# Nanobody substitutions against an Acidobacteriota copper-binding protein

Target, a copper-binding protein from Acidobacteriota: MKRRSFVTAALAAVCTACAKKGENRFDYGEAKKKYELKGVVVNLKPEDRVVVVKHEKIGDWMEAMTMEFPVPSAEEFGKLKPGAAIRATVNVNDMFFWLTGITVE

Starting nanobody (VHH): QLQLVESGGGLVQAGGSMRLSCAASGSISGSIMGWHRQAPGKQRELVAAIGDGFANYDDSVKGRFTISRDNTKNTVYLQMNSLKVEDTAVYYCARAVKEGGYYGYYWGQGTQVTVSS

Predicted starting complex, target first:
């Protein structure tokens, strides 16, 4: 019978889908698009290396709003303080996005 | 194991409307959910994504498509208006997953949307 089919394996493998295990808990793959962000740090969530930024419109990707952004680099995350004006690169891989190249102004 | 099941696809004339649904077998609250599509001979591409307090869209569908969700029903929707022949594709629901050292997507099986002129 066909109960242990490719369907199960495909779901596990397209977990690219869920199943890419790496040593780096902050790995989101390769950026397909990159944008410039300019904004002000509202809050920090250090446990997940997440910054909350009130940002200006980001290219054709996102309207001006306040959003959470992962910051994979511990070093770059450590530069951030609430109230700081920043510029950064937004990296986008379909439904994933993250900041690099952070400059505190 | 989370499962995603799309429905609502079918045949529609250009200029028409259609709503796709994606039912999840578990809670979608706090997740980034989305729709991708794959036209014949093309790679699967993002159509729309919805997160906590935001949504974004591929340029080709802005103003015509609206992503939404109902967390009480664990369901994501794609309202498609002003449909064009080039919107013809298999549409896949996706949940972005980032857990510990893992990242990727849970995918649905897809639903066919065919737009005839």
């Amino acid at each position: 019978m066909k109960r242990r089919s490719f369907v199960t394996a495909a779901l596990a493998a397209v977990c690219t889908a869920c199943a890419k295990k790496g040593e780096n808990r902050f790995d989101y793959g390769e950026a397909k698009k990159k944008y410039e962000l300019k904004g002000v740090v509202v809050n920090l969530k250090p446990e997940d290396r997440v910054v909350v930024v009130k940002h200006e419109k980001i290219g054709d990707w996102m309207e001006a709003m306040t959003m959470e952004f992962p910051v994979p680099s511990a070093e770059e995350f450590g530069k951030l303080k609430p109230g700081a004006a920043i510029r950064a690169t937004v990296n986008v891989n379909d439904m994933f996005f993250w900041l690099t190249g952070i400059t505190v102004e | 194991q989370l499962q995603l099941v799309e429905s609502g696809g079918g045949l529609v004339q250009a200029g028409g409307s259609m709503r796709l649904s994606c039912a999840a077998s578990g809670s979608i609250s706090g997740s980034i959910m989305g729709w991708h599509r794959q036209a014949p001979g093309k790679q699967r591409e993002l159509v729309a994504a919805i997160g906590d307090g935001f949504a974004n869209y591929d340029d080709s569908v802005k103003g015509r498509f609206t992503i939404s969700r109902d967390n009480t029903k664990n369901t994501v929707y794609l309202q498609m208006n002003s449909l064009k022949v080039e919107d013809t594709a298999v549409y896949y629901c996706a949940r972005a997953v980032k857990e510990g050292g893992y990242y990727g997507y849970y995918w649905g099986q897809g639903t066919q949307v065919t737009v005839s002129s």

Numbering runs sequentially along each chain, not by an antibody scheme. Every structure and effect described here is computed rather than measured.

The site includes target D94, M95, F96 and F97, a neighbouring patch with M62, M65 and M67, and a loop around Y28. The nanobody covers it with all three CDRs and part of its framework. Each mutant is built on the baseline, meaning the best design so far, and compared with it.

## CDR3 and the target's M95 and F96

The first mutant is V97→L/G100→A. Binder V97 only grazes target F96, and G100 only grazes target R25. The variant is predicted to perform on par with the baseline, so the starting design stays. The leucine remains at the margin of target F96, while the alanine has no stable contact. Both positions probably bury too little surface for an extra carbon to matter.

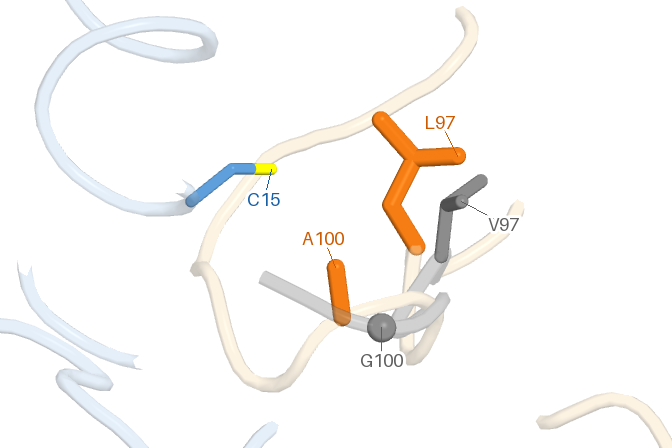
V97→L/G100→A near target C15, with the old binder overlaid on the new pose, old side chains in gray, new ones in orange and target residues in blue. Dashes in these pictures mark polar contacts in a single prediction; the description keeps to bonds found in a majority of the models.

G104→W replaces a glycine that lightly touches target C18 and F96. It yields a looser predicted binder and is dropped. The tryptophan merely brushes target F96, and the pose shifts. Binder H36 gains a hydrogen bond and K98 a packing contact, but A94 stops packing against target M95, and Y105 loses its hydrogen bond to that residue's backbone. The loop may need glycine's small size or backbone freedom here.

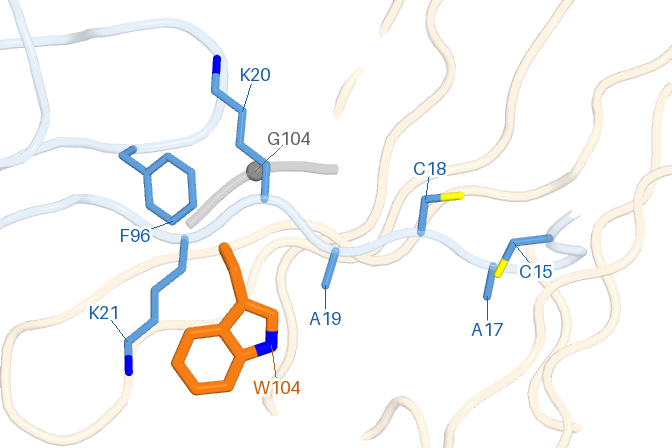
G104→W with target C18, K20 and F96.

R95→N/Y105→F changes an arginine that skims target M95 and a tyrosine that lies against target M95 and F96 while hydrogen bonding to the M95 backbone. The computed verdict is a large loss, and neither is kept. No reliable pose emerges, and this pair alone cannot tell us which substitution is responsible.

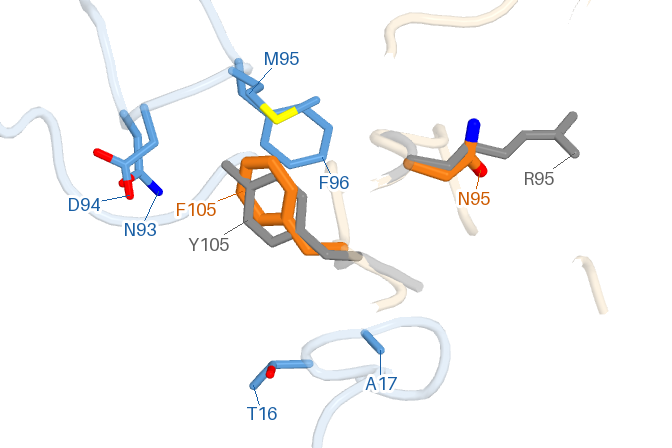
R95→N/Y105→F overlaid on the baseline pose, with target D94, M95 and F96.

Y105→F alone removes just the hydroxyl from that tyrosine. The variant is predicted to perform far worse than the baseline, again without a dependable pose. This substitution is therefore enough to account for the previous loss. The likely reason is that the hydroxyl anchors the ring to the target backbone, which phenylalanine cannot do.

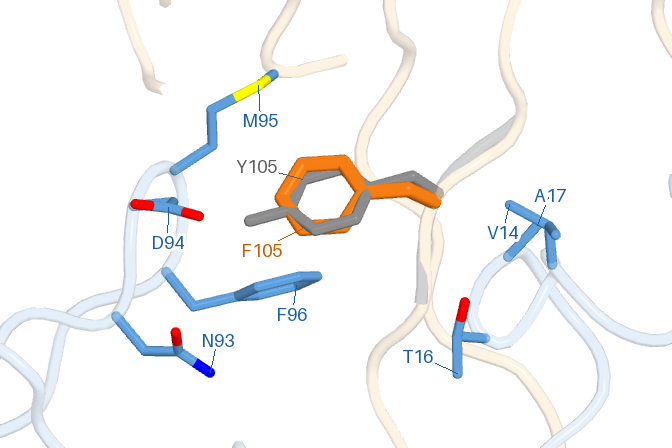
Y105→F overlaid on the baseline pose, with target N93, D94, M95 and F96.

A96→W enlarges an alanine that sits against target M95 and F96. It yields a much looser binder in the prediction and is discarded. The model cannot place it with confidence. A methyl group presumably fills the available space, leaving no room for an indole.

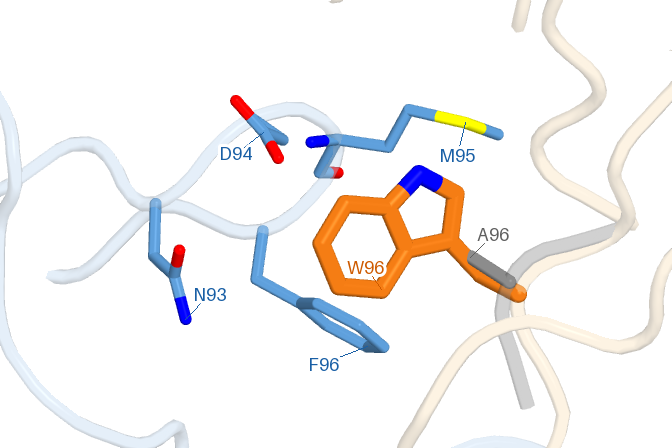
A96→W overlaid on the baseline pose, with target D94, M95 and F96.

Y103→T/Y105→N removes two rings. Binder Y103 rests on target K20, Y28 and G29 and shares a backbone hydrogen bond with K20, while Y105 holds target M95 and F96. The predicted verdict is a large loss, so the baseline stands. There is no trustworthy pose to inspect. Small polar side chains probably cannot replace the aromatic packing, although losing Y105 could be explanation enough.

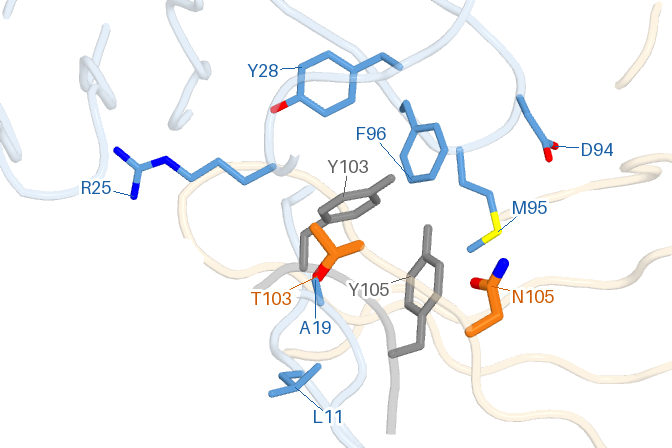
Y103→T/Y105→N with target Y28, M95 and F96.

Y102→F takes the hydroxyl off a tyrosine that leans on target K21. Predicted performance matches the baseline, and the change is not carried forward. The pose shifts and the phenylalanine finds no lasting contact, which suggests that this side chain contributes little. The same chemical change can thus be harmless at one position and costly three residues away.

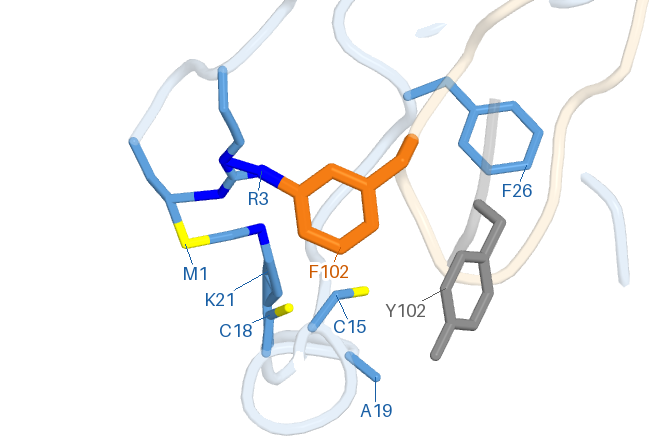
Y102→F near target A19, K21 and F26, with the old binder overlaid on the new pose.

A94→R/Y103→H alters an alanine packed against target M95 and the tyrosine lying on target K20, Y28 and G29. The pair yields a far looser predicted binder and is rejected. No convincing pose is found. A long, charged arginine may fit poorly against methionine, and histidine offers less hydrophobic surface than tyrosine, but the effects cannot be separated.

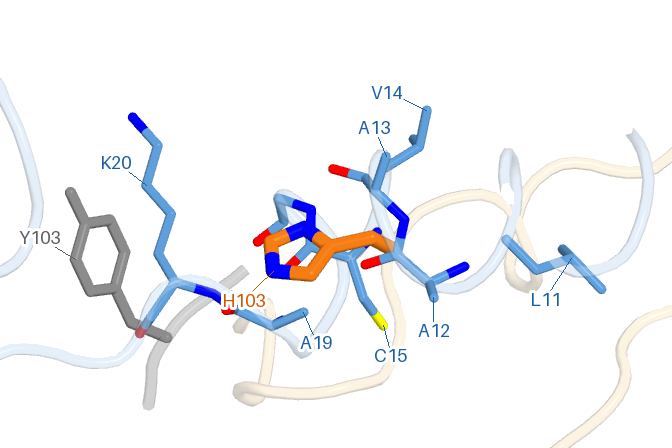
Y103→H overlaid on the baseline pose, with target A19 and K20.

K98→I replaces a lysine that hydrogen bonds to the backbone of target R25 and lies along F26 and Y28. The computed verdict is neutral, so lysine stays. In a shifted pose, isoleucine meets target P70 and F96, while binder G101 and Y103 form backbone hydrogen bonds with target F26 and G22. One set of contacts seems to be traded for another of similar worth.

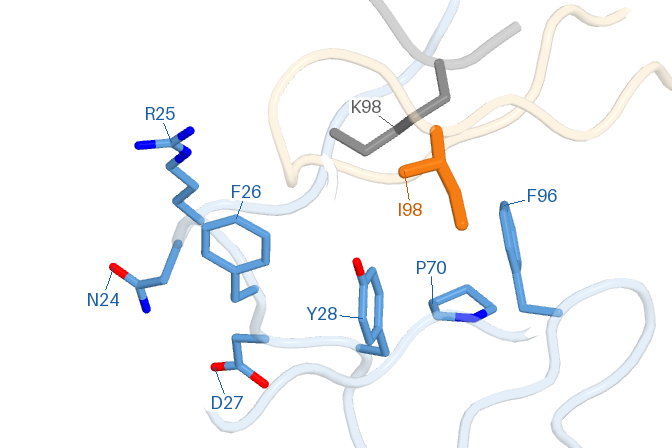
K98→I with target R25, F26, Y28, P70 and F96.

## CDR1 and CDR2 beside target M95

M33→F/A49→Y puts aromatic rings at two positions that scarcely reach target M95. The variant is predicted to perform worse than the baseline and is set aside. Binder F33 remains marginal, whereas Y49 packs against target M95 and hydrogen bonds to W61. Binder N56 also gains a bond to the target W61 backbone, but the pose shifts and binder A94 loses its packing on target M95. The added bulk may unseat the central contact, though neither substitution is tested alone.

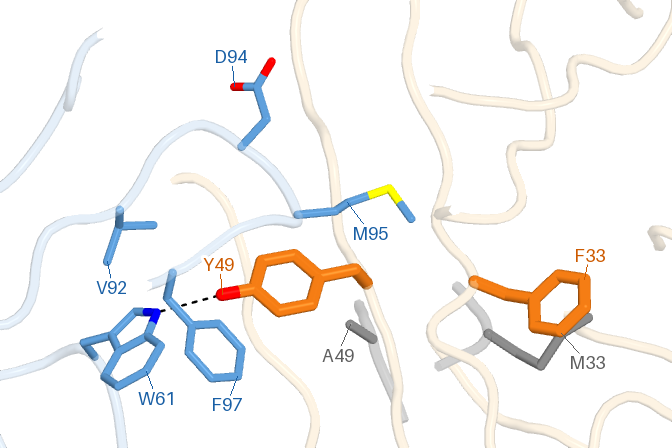
M33→F/A49→Y with target W61, M95 and F97.

## CDR3 along the target's N-terminal region, and the CDR2 edge

G104→L returns to the glycine at the fringe of target C18 and F96. It yields a much looser modelled binder, with no reliable pose, and glycine stays. Leucine does more damage than the larger tryptophan, so size alone is not the explanation. A backbone shape that favors glycine would fit both results.

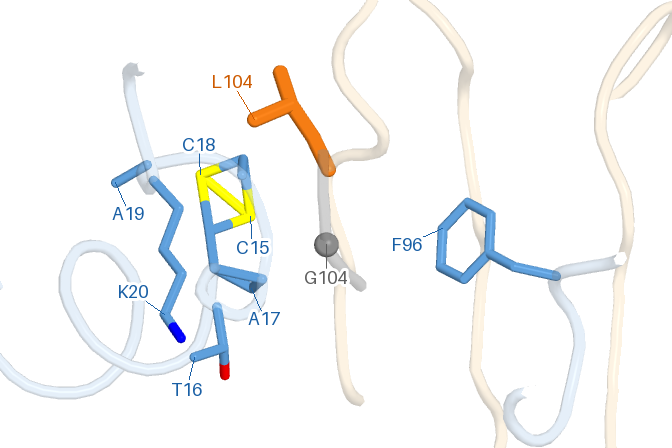
G104→L overlaid on the baseline pose, with target C18, K20 and F96.

G100→R adds a long, positive side chain where glycine just reaches target R25. The predicted verdict is neutral, and the baseline is unchanged. The arginine makes the same glancing contact and can probably point into solvent, away from the like charge.

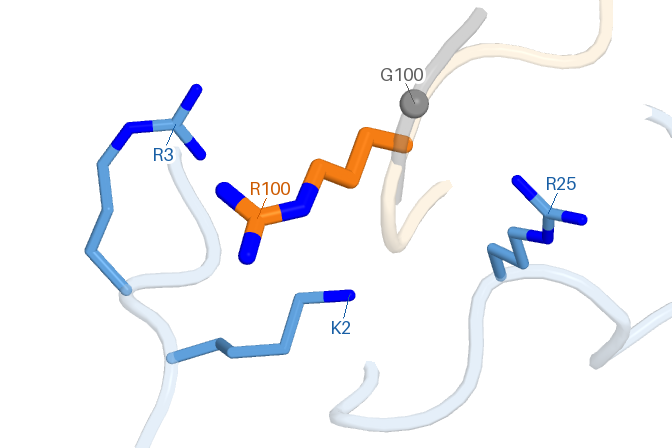
G100→R with target K2, R3 and R25.

G53→T/Y103→F changes a CDR2 glycine with no consistent contact, along with the tyrosine on target K20, Y28 and G29. The variant is predicted to perform better and becomes the baseline. The pose shifts: binder F103 packs against target D27, Y28, G29 and F96, without the K20 contacts, and T53 brushes target M65 and T66. Losing the hydroxyl may let the ring settle between two target aromatics, but threonine could also help by stiffening CDR2, so the credit belongs to the pair.

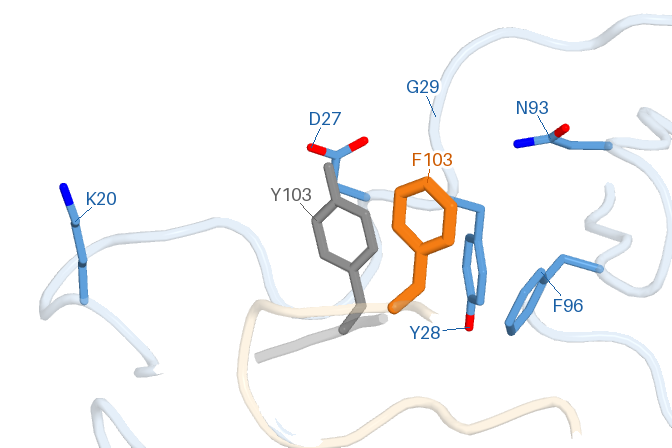
Y103→F with target K20, D27, Y28, G29 and F96.

Y102→P replaces a tyrosine that now rests on target A19. It yields a far looser predicted binder and is not kept. Proline hardly touches target D27. The shifted pose gains hydrogen bonds elsewhere, but binder A94 loses its packing on target M95, and K98 loses its bond to target R25. Since phenylalanine is tolerated here without a stable contact, the likely problem is proline's constraint on the CDR3 backbone.

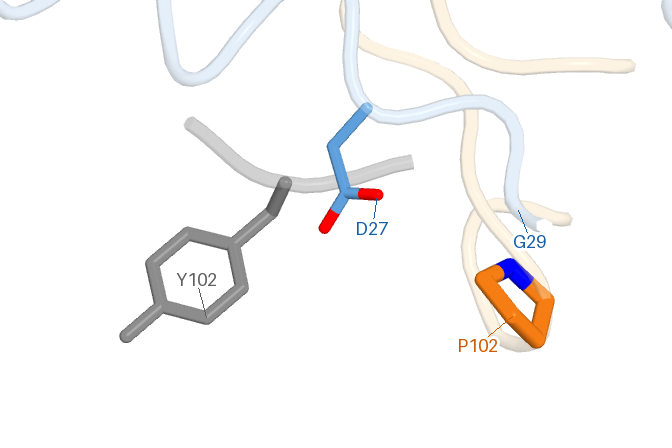
Y102→P near target D27 and G29, with the old binder overlaid on the new pose.

## CDR2 and the target's W61

N56→F replaces a small polar residue that, in this baseline, lies against target W61. The computed verdict is a gain, and it joins T53 and F103 in the new baseline. The ring contacts target W61, M62, M95 and F97, plausibly filling a hydrophobic hollow that suits asparagine less well. As the pose adjusts, binder A49 packs against target M95, binder L46 leaves that methionine, and binder D59 forms a salt bridge with target K33.

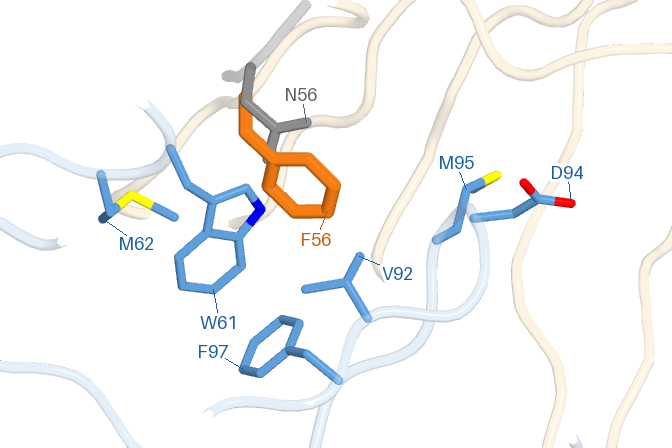
N56→F with target W61, M62, M95 and F97.

## CDR3 between target Y28 and F96

F103→W enlarges the ring that contacts target D27, Y28, G29 and F96. The variant is predicted to perform far worse than the baseline, so phenylalanine stays. Tryptophan keeps only target Y28 and F96. Despite new hydrogen bonds to target D94, the shifted pose costs binder A96 its packing on target M95, and K98 its packing on target Y28. The indole appears too large for this slot.

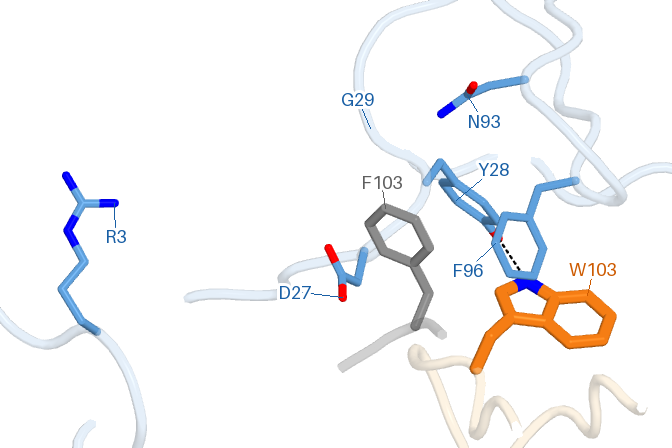
F103→W with target D27, Y28, G29 and F96.

K98→T shortens the lysine that bonds to the target R25 backbone and lies on Y28. It yields a binder predicted to be equivalent to the baseline and is not adopted. Threonine gives up the hydrogen bond and packs against target Y28 and F96. As with isoleucine, alternative packing seems to compensate.

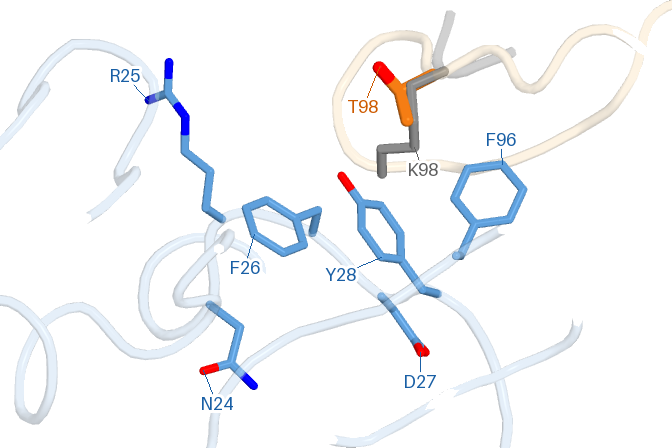
K98→T with target R25, Y28 and F96.

## The whole interface

The best design carries G53→T/N56→F/Y103→F. It ranks far above the start in predicted binding, and its interface is modelled with confidence.

Final sequence: QLQLVESGGGLVQAGGSMRLSCAASGSISGSIMGWHRQAPGKQRELVAAIGDTFAFYDDSVKGRFTISRDNTKNTVYLQMNSLKVEDTAVYYCARAVKEGGYFGYYWGQGTQVTVSS

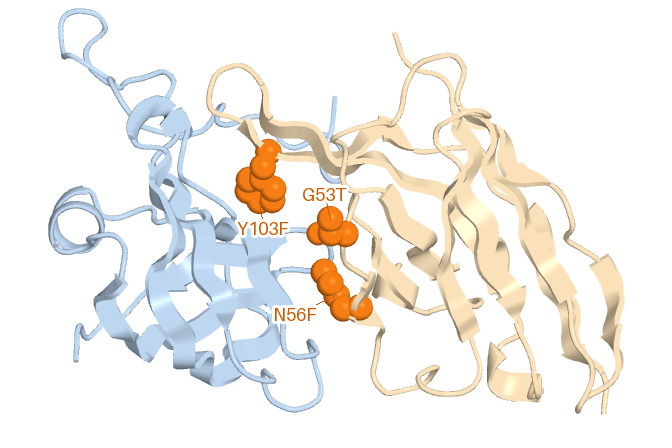
The final complex, with the target in pale blue, the binder in pale orange and the side chains that differ from the start as orange spheres.

The predictions favor a close hydrophobic fit around target M95, F96 and F97. Binder F56 links target M95 and F97 to W61 and M62, and Y105 supplies both a ring and an apparently essential hydroxyl. A phenylalanine at 103, favored together with T53, bridges target Y28 and F96. Binder I32, H36 and F54 add packing, and D59 and K62 form salt bridges with target K33 and D60, although none of these five is varied.

Around those rings, the predictions favor small residues: alanine at binder position 96, glycine at 104 and, on the weaker evidence of paired substitutions, alanine at 49 and 94. Binder positions 97, 98 and 100 accept the substitutions tried without improving. The things to avoid are bulk at the small positions, proline at 102, tryptophan at 103 and loss of the Y105 hydroxyl.